# Tuning a minibinder against the KpLE2 phage-like element predicted oxidoreductase

The target is the KpLE2 phage-like element predicted oxidoreductase from Enterobacteriaceae, and the sequence used here may be just one domain of it. The binding site is the edge of a beta sheet, together with the helices and loops that flank it.

Target sequence: MINYGVVGVGYFGAELARFMNMHDNAKITCVYDPENGENIARELQCINMSSLDALVSSKLVDCVIVATPNYLHKEPVIKAAKNKKHVFCEKPIALSYEDVWIWSKRVKKLV

Starting minibinder, 64 residues: QKLKDDRFLLLVFDRNGEVWKYIFDKDGNLLFSDKRKYPRADLKYAIKEFAEILIKEAEEEYEQ

Here is the predicted structure of the unmutated complex.
Amino acid sequence: MINYGVVGVGYFGAELARFMNMHDNAKITCVYDPENGENIARELQCINMSSLDALVSSKLVDCVIVATPNYLHKEPVIKAAKNKKHVFCEKPIALSYEDVWIWSKRVKKLV
Amino acid sequence: QKLKDDRFLLLVFDRNGEVWKYIFDKDGNLLFSDKRKYPRADLKYAIKEFAEILIKEAEEEYEQ
């Protein structure tokens, strides 16, 4: 059983959370989204976290899914890695795959 | 669920169906990277396969 926290549950993030929650070995334990978190947490019967820090530090979370709008991905990914969580992240539209290489070096400095 | 030796997984995907997988050791050193591409029209399928990738990696790392 892998416990997931989802950062960003707009249309795409909520759809991803629903798909993940359908797997036998996956459970969505919490979400964080200032605008949509309460509604999605009620739908999935999981915790609506009040902050990003609360989600990424929670012992209820093994892996953080980052599905925020394209320009907000770096902070959630870095904070999740600092808390030694696995990360699923949507690549921001403005970033290339070479930027992910640079990003992986930042993860090394944090862990 | 933890990977072997406190390794951690980073999956990066885009809406064009490209997926990058990175496995890091506990000290943050990159151990393994790989890239796959799914048809753009099948993004919902790729999302489902992402969930399965993490489960498979966790099971393989524990069993080995």

At the start, the binder's first strand pairs with the target's sheet, with backbone hydrogen bonds running from binder L9, L11 and F13 to target V87, C89 and K91. The binder's helix lies across target F12, L16, F19, H23 and F88.

The effect of each substitution is inferred from a predicted complex, so all structures and outcomes here are computed rather than measured. Each candidate is built on, and compared with, the best design so far, called the working design.

Candidate 1. With L3R introduced, the binder's predicted affinity for the target rises. Leucine in this loop rests against target H86, whereas arginine donates a hydrogen bond to the backbone of target K84. The binder also shifts, bringing its Q1 against target M1 and its L9 against target F88, so the gain may reflect both the new bond and the new seating. L3R enters the working design.

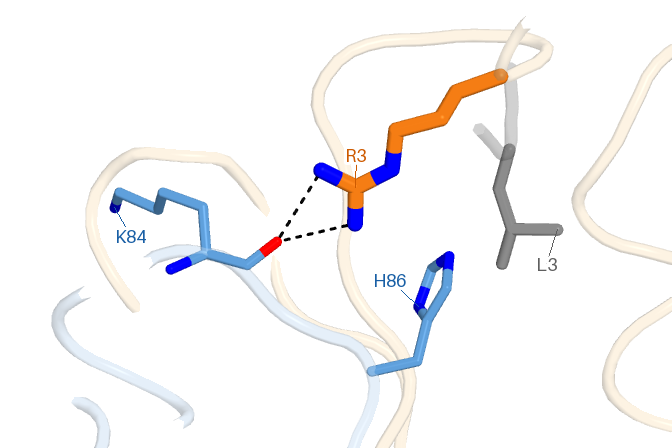
L3R beside target K84 and H86, with the old side chain in gray, the new one in orange and target residues in blue. Only one of the repeated predictions is pictured each time, with dashes for its possible hydrogen bonds; the text goes by what most predictions agree on, which may be fewer bonds.

Candidate 2. The substitution A51W greatly weakens predicted affinity. Alanine on the binder's helix fits against target F19 and M20, and with tryptophan there the binder can no longer be placed reliably. The large ring probably has no room between the two helices, and A51 stays.

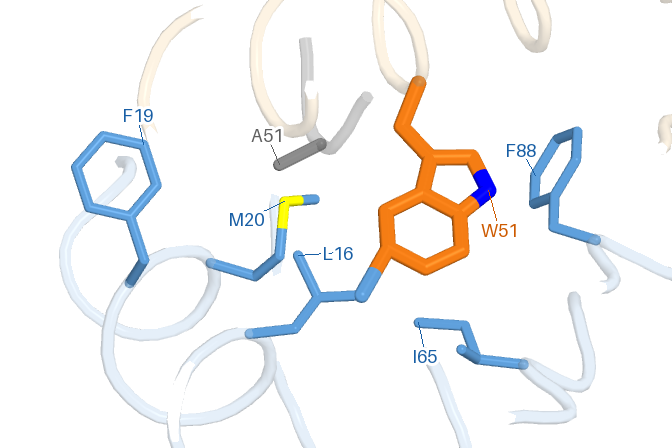
A51W with target L16, F19, M20, I65 and F88.

Candidate 3. Carrying I55A, the binder is expected to bind much less readily. This helix isoleucine touches target M20, H23 and A26, while alanine meets target I2 and N25 in a shifted complex that lacks the bond from binder R3 to target K84. A methyl group seems too small to hold the helix in place, so I55 remains.

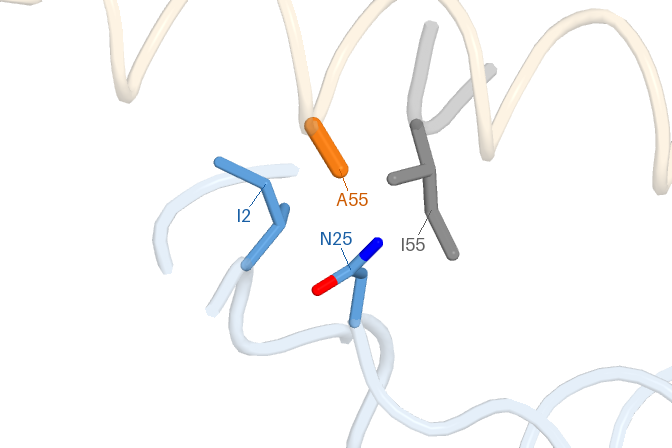
I55A with target I2 and N25, the old binder overlaid on the new pose.

Candidate 4. With R7E and L10K introduced, modelled affinity falls sharply. Binder R7, in a loop, only grazes target H86, while L10 on the first strand sits against target V87. No dependable complex emerges after the change. Putting a charged lysine against a nonpolar surface is a plausible cause, but the charge reversal at position 7 could also matter. Neither is kept.

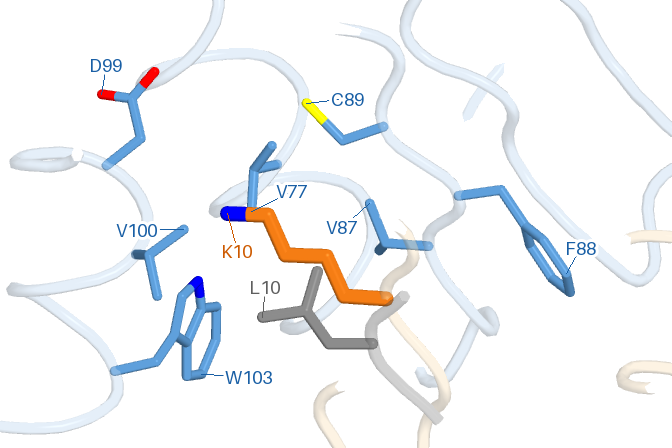
L10K among target V77, V87, F88, C89, D99, V100 and W103.

Candidate 5. K26R leaves predicted affinity about as it is. The binder's loop lysine brushes target K84 and V111, and the arginine variant makes a backbone hydrogen bond to that K84. The extra bond appears to add little, and the working design keeps K26.

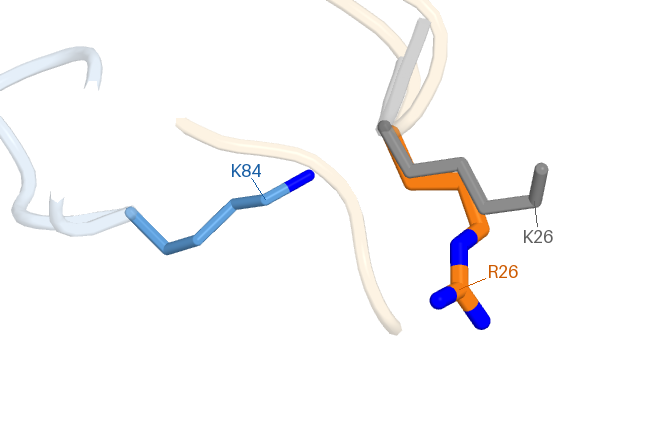
K26R next to target K84.

Candidate 6. Given L9K and Y62Q, the binder is predicted to bind far less readily. Lysine preserves the strand's backbone bonds but gives up leucine's contact with target F88. Near the binder's C-terminus, tyrosine lies against target I2 and hydrogen bonds to target H86, whereas glutamine finds no lasting partner. The binder shifts and its R3 lets go of target K84. Either loss of nonpolar surface could be responsible, and both substitutions are dropped.

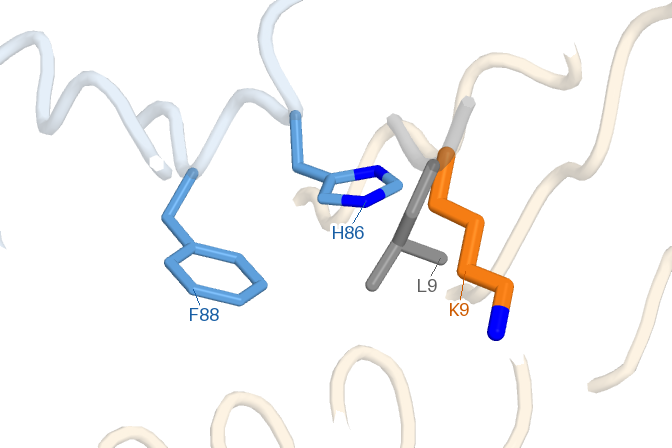
L9K with target H86 and F88.

Candidate 7. With I47V in place, computed affinity holds roughly steady. Valine is one carbon smaller, yet from this helix position it reaches the same target residues: F12, E15, L16 and F19. Either branched side chain seems adequate, and I47 stays.

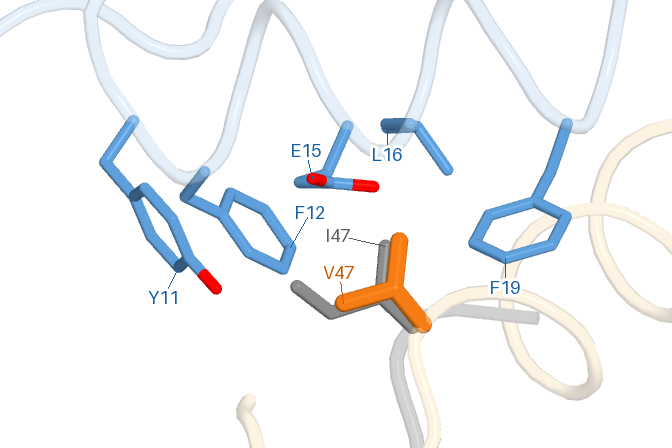
I47V with target Y11, F12, E15, L16 and F19.

Candidate 8. K26A makes little difference to predicted affinity. As with arginine, lysine's glancing contacts give way to a backbone hydrogen bond to target K84. Since long, charged side chains and a small, neutral one fare alike, the side chain here probably contributes little. The working design is unchanged.

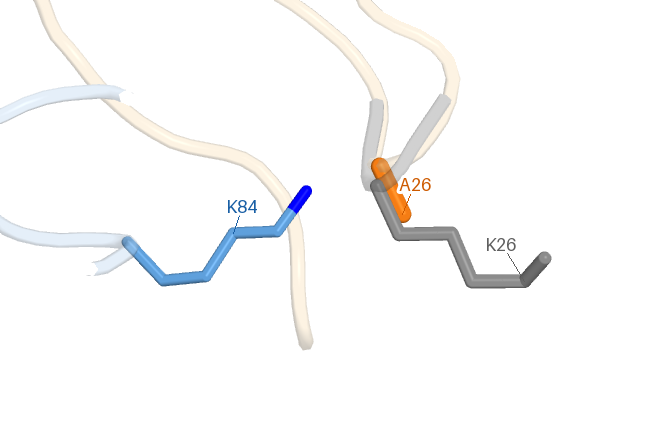
K26A next to target K84.

Candidate 9. Bearing V12M and F13E, the binder is expected to bind much less readily. On the first strand, position 12 trades target K91 for L95. Glutamate at 13 keeps the backbone pairing but loses the ring's packing against target F12, F88, C89 and E90, and the salt bridge from binder R15 to target E90 disappears. An acid beside E90 is likely unfavorable, though methionine's share cannot be separated out. Both are discarded.

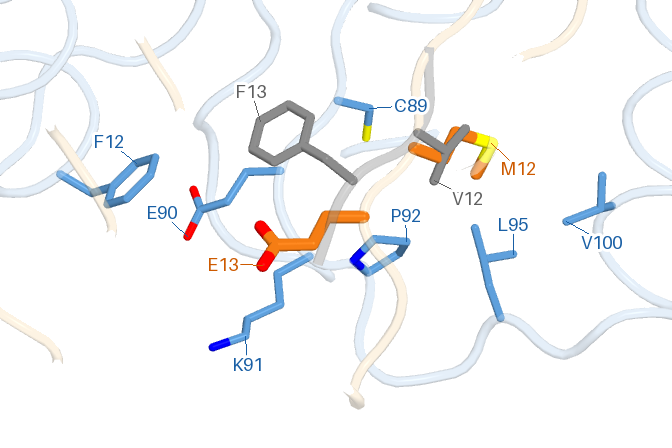
V12M and F13E with target F12, C89, E90, K91, P92, L95 and V100.

Candidate 10. With F8L and L54M introduced, predicted affinity rises. Phenylalanine on the first strand contacts target V107, while leucine settles against target A81, K84 and K85. On the helix, methionine keeps leucine's contacts with target L16, M20 and F88 and also reaches I65, as its longer, flexible chain allows. Either change could improve the fit, and both join the working design.

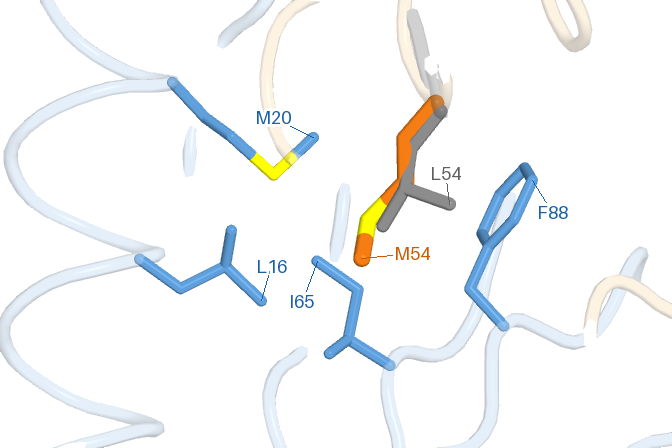
L54M with target L16, M20, I65 and F88.

Candidate 11. Pairing R7L with L11V greatly weakens modelled affinity. Binder position 7 still only skims target H86, and valine at 11 retains both the strand pairing and the contact with target F88. These local contacts do not explain the drop, but the binder shifts, and its Q1 and R3 lose their hold on target M1, I2 and K84. Neither substitution is carried forward.

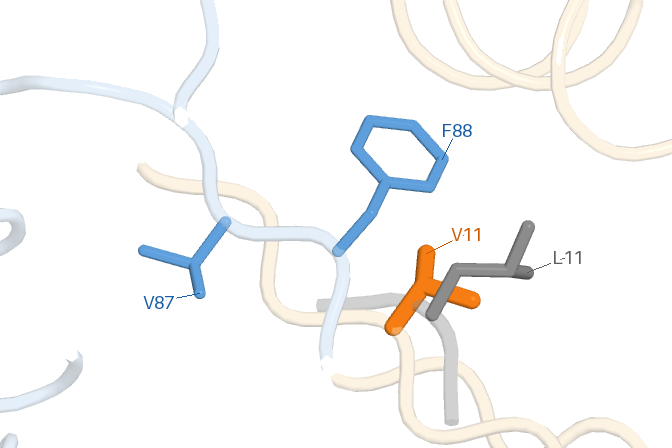
L11V with target V87 and F88.

Candidate 12. Carrying E52Q and M54L, the binder is predicted to bind much as before. On the helix, glutamine sits more firmly against target H23 than glutamate does, while the return to leucine gives up target I65. This hints that methionine is not essential to candidate 10's gain, although glutamine could be masking a loss. E52 and M54 stay.

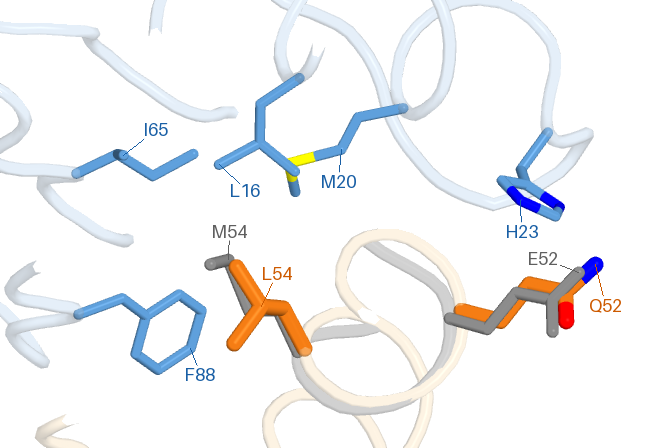
E52Q and M54L with target L16, M20, H23, I65 and F88.

Candidate 13. With R3Y and R15Y introduced, computed affinity falls steeply. Tyrosine at binder position 3 loses the bond to target K84 and makes no stable contact in its place. At loop position 15, tyrosine still touches target F12 but replaces the salt bridge to target E90 with a hydrogen bond. Either arginine may be the important one, and the working design keeps both.

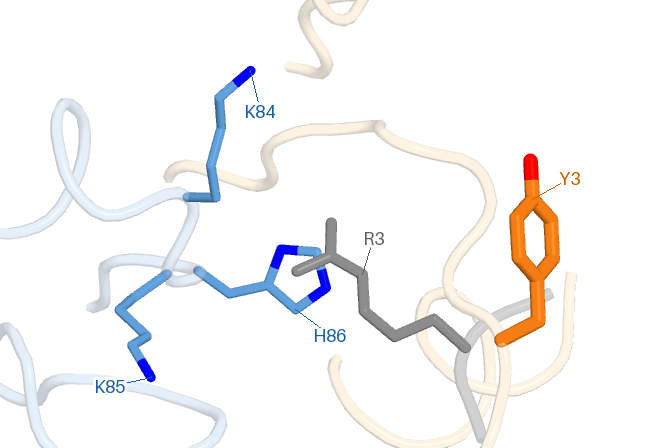
R3Y with target K84, K85 and H86.

Candidate 14. The combination of E59M and E61G weakens predicted affinity. Near the end of the binder's helix, methionine touches target I2 and N25 but loses glutamate's hydrogen bond to N25, and glycine gives up the contact with target H86. Glycine also tends to loosen helices, which may add to the cost. The pair is set aside.

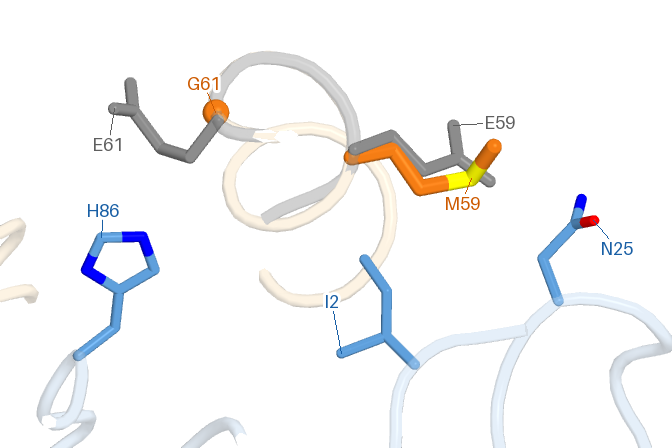
E59M and E61G with target I2, N25 and H86.

Candidate 15. Given K35R and R40Y, the binder is expected to bind more readily. Position 35 is on its third strand and position 40 is in a loop, and neither touches the target consistently before or after. Binder E52 does settle against target H23, but the contacts offer no direct explanation for the gain. Both substitutions enter the working design.

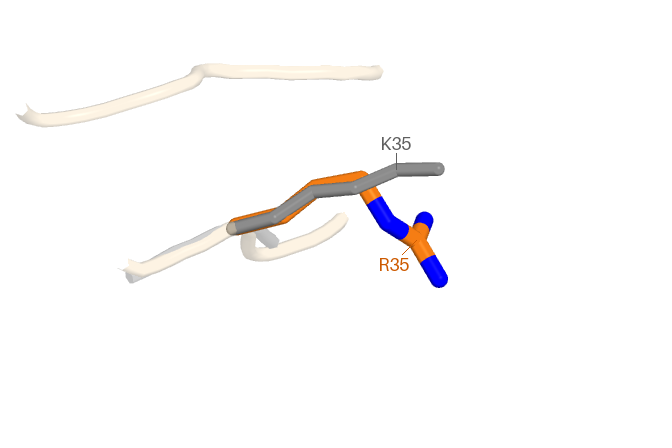
K35R, with no target residue near enough to be drawn.

Candidate 16. With W20Y and I55V in place, predicted affinity stays about level. Tyrosine on the second strand keeps tryptophan's contact with target K91 and adds a hydrogen bond to it. Valine on the helix keeps target H23 and exchanges A26 for M20, so it may retain enough bulk where alanine does not. Neither is adopted.

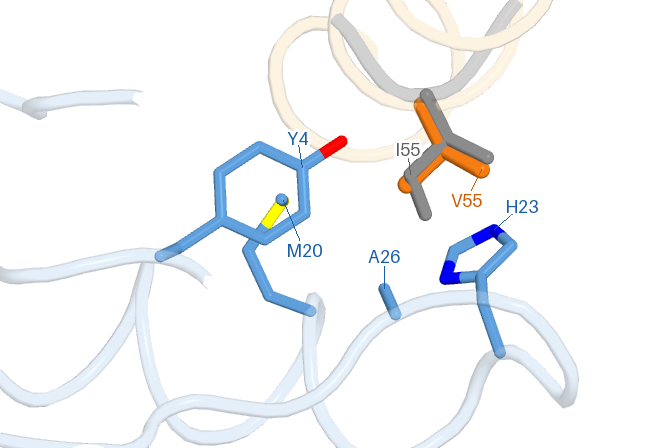
I55V with target Y4, M20, H23 and A26.

Candidate 17. A58N greatly weakens predicted affinity. Alanine on the binder's helix tucks against target F88, whereas asparagine only grazes target I2 and H86. The binder moves, and its R3 loses the bond to target K84. A larger, polar side chain probably fits this close nonpolar contact poorly, so A58 stays.

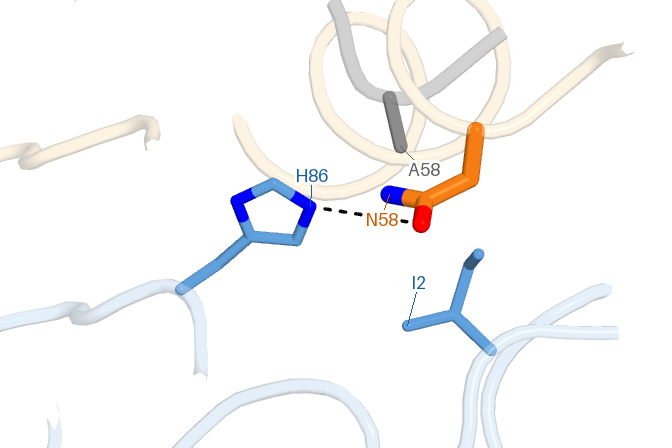
A58N with target I2 and H86, the old binder overlaid on the new pose.

The best design overall is candidate 15, which carries L3R, F8L, K35R, R40Y and L54M. It is predicted to bind far better than the starting design, and its interface is modelled with confidence.

Final sequence: QKRKDDRLLLLVFDRNGEVWKYIFDKDGNLLFSDRRKYPYADLKYAIKEFAEIMIKEAEEEYEQ

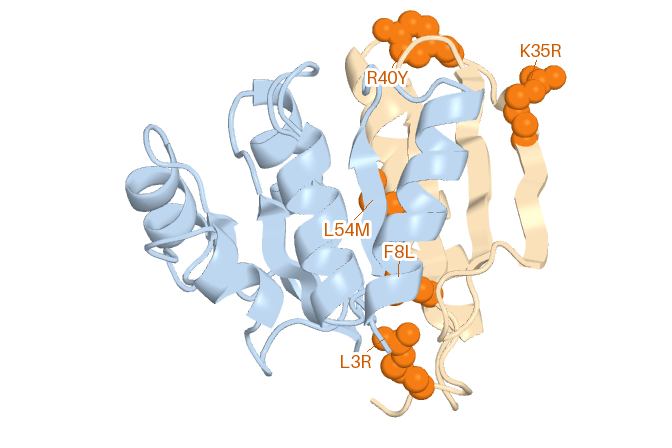
The final complex, with the target in pale blue, the binder in pale orange and side chains that differ from the start as orange spheres.

The predictions favor a binder that extends the target's sheet with a nonpolar strand: binder L9 and L11 against target F88, L10 against target V87, and an aromatic F13 against target F12, C89 and E90. Backbone pairing alone seems insufficient, since it survives in several much poorer candidates. Arginines flank this strand, with binder R3 bonding to the backbone of target K84 and binder R15 pairing with target E90.

Along the binder's helix, the predictions favor alanine at 51 and 58, a branched nonpolar residue at 47 and 55, and methionine or perhaps leucine at 54, facing target L16, M20 and F88. Binder E59, E61 and Y62 appear worth keeping for their contacts around target N25, H86 and I2. Binder L8, R35 and Y40 are supported only as parts of paired changes, and position 26 is tolerant.

The clearest things to avoid in the binder are tryptophan at 51, asparagine at 58 and alanine at 55. The paired changes also suggest avoiding charges at 9, 10 and 13 on the first strand, and leaving the arginines at 3 and 15 in place.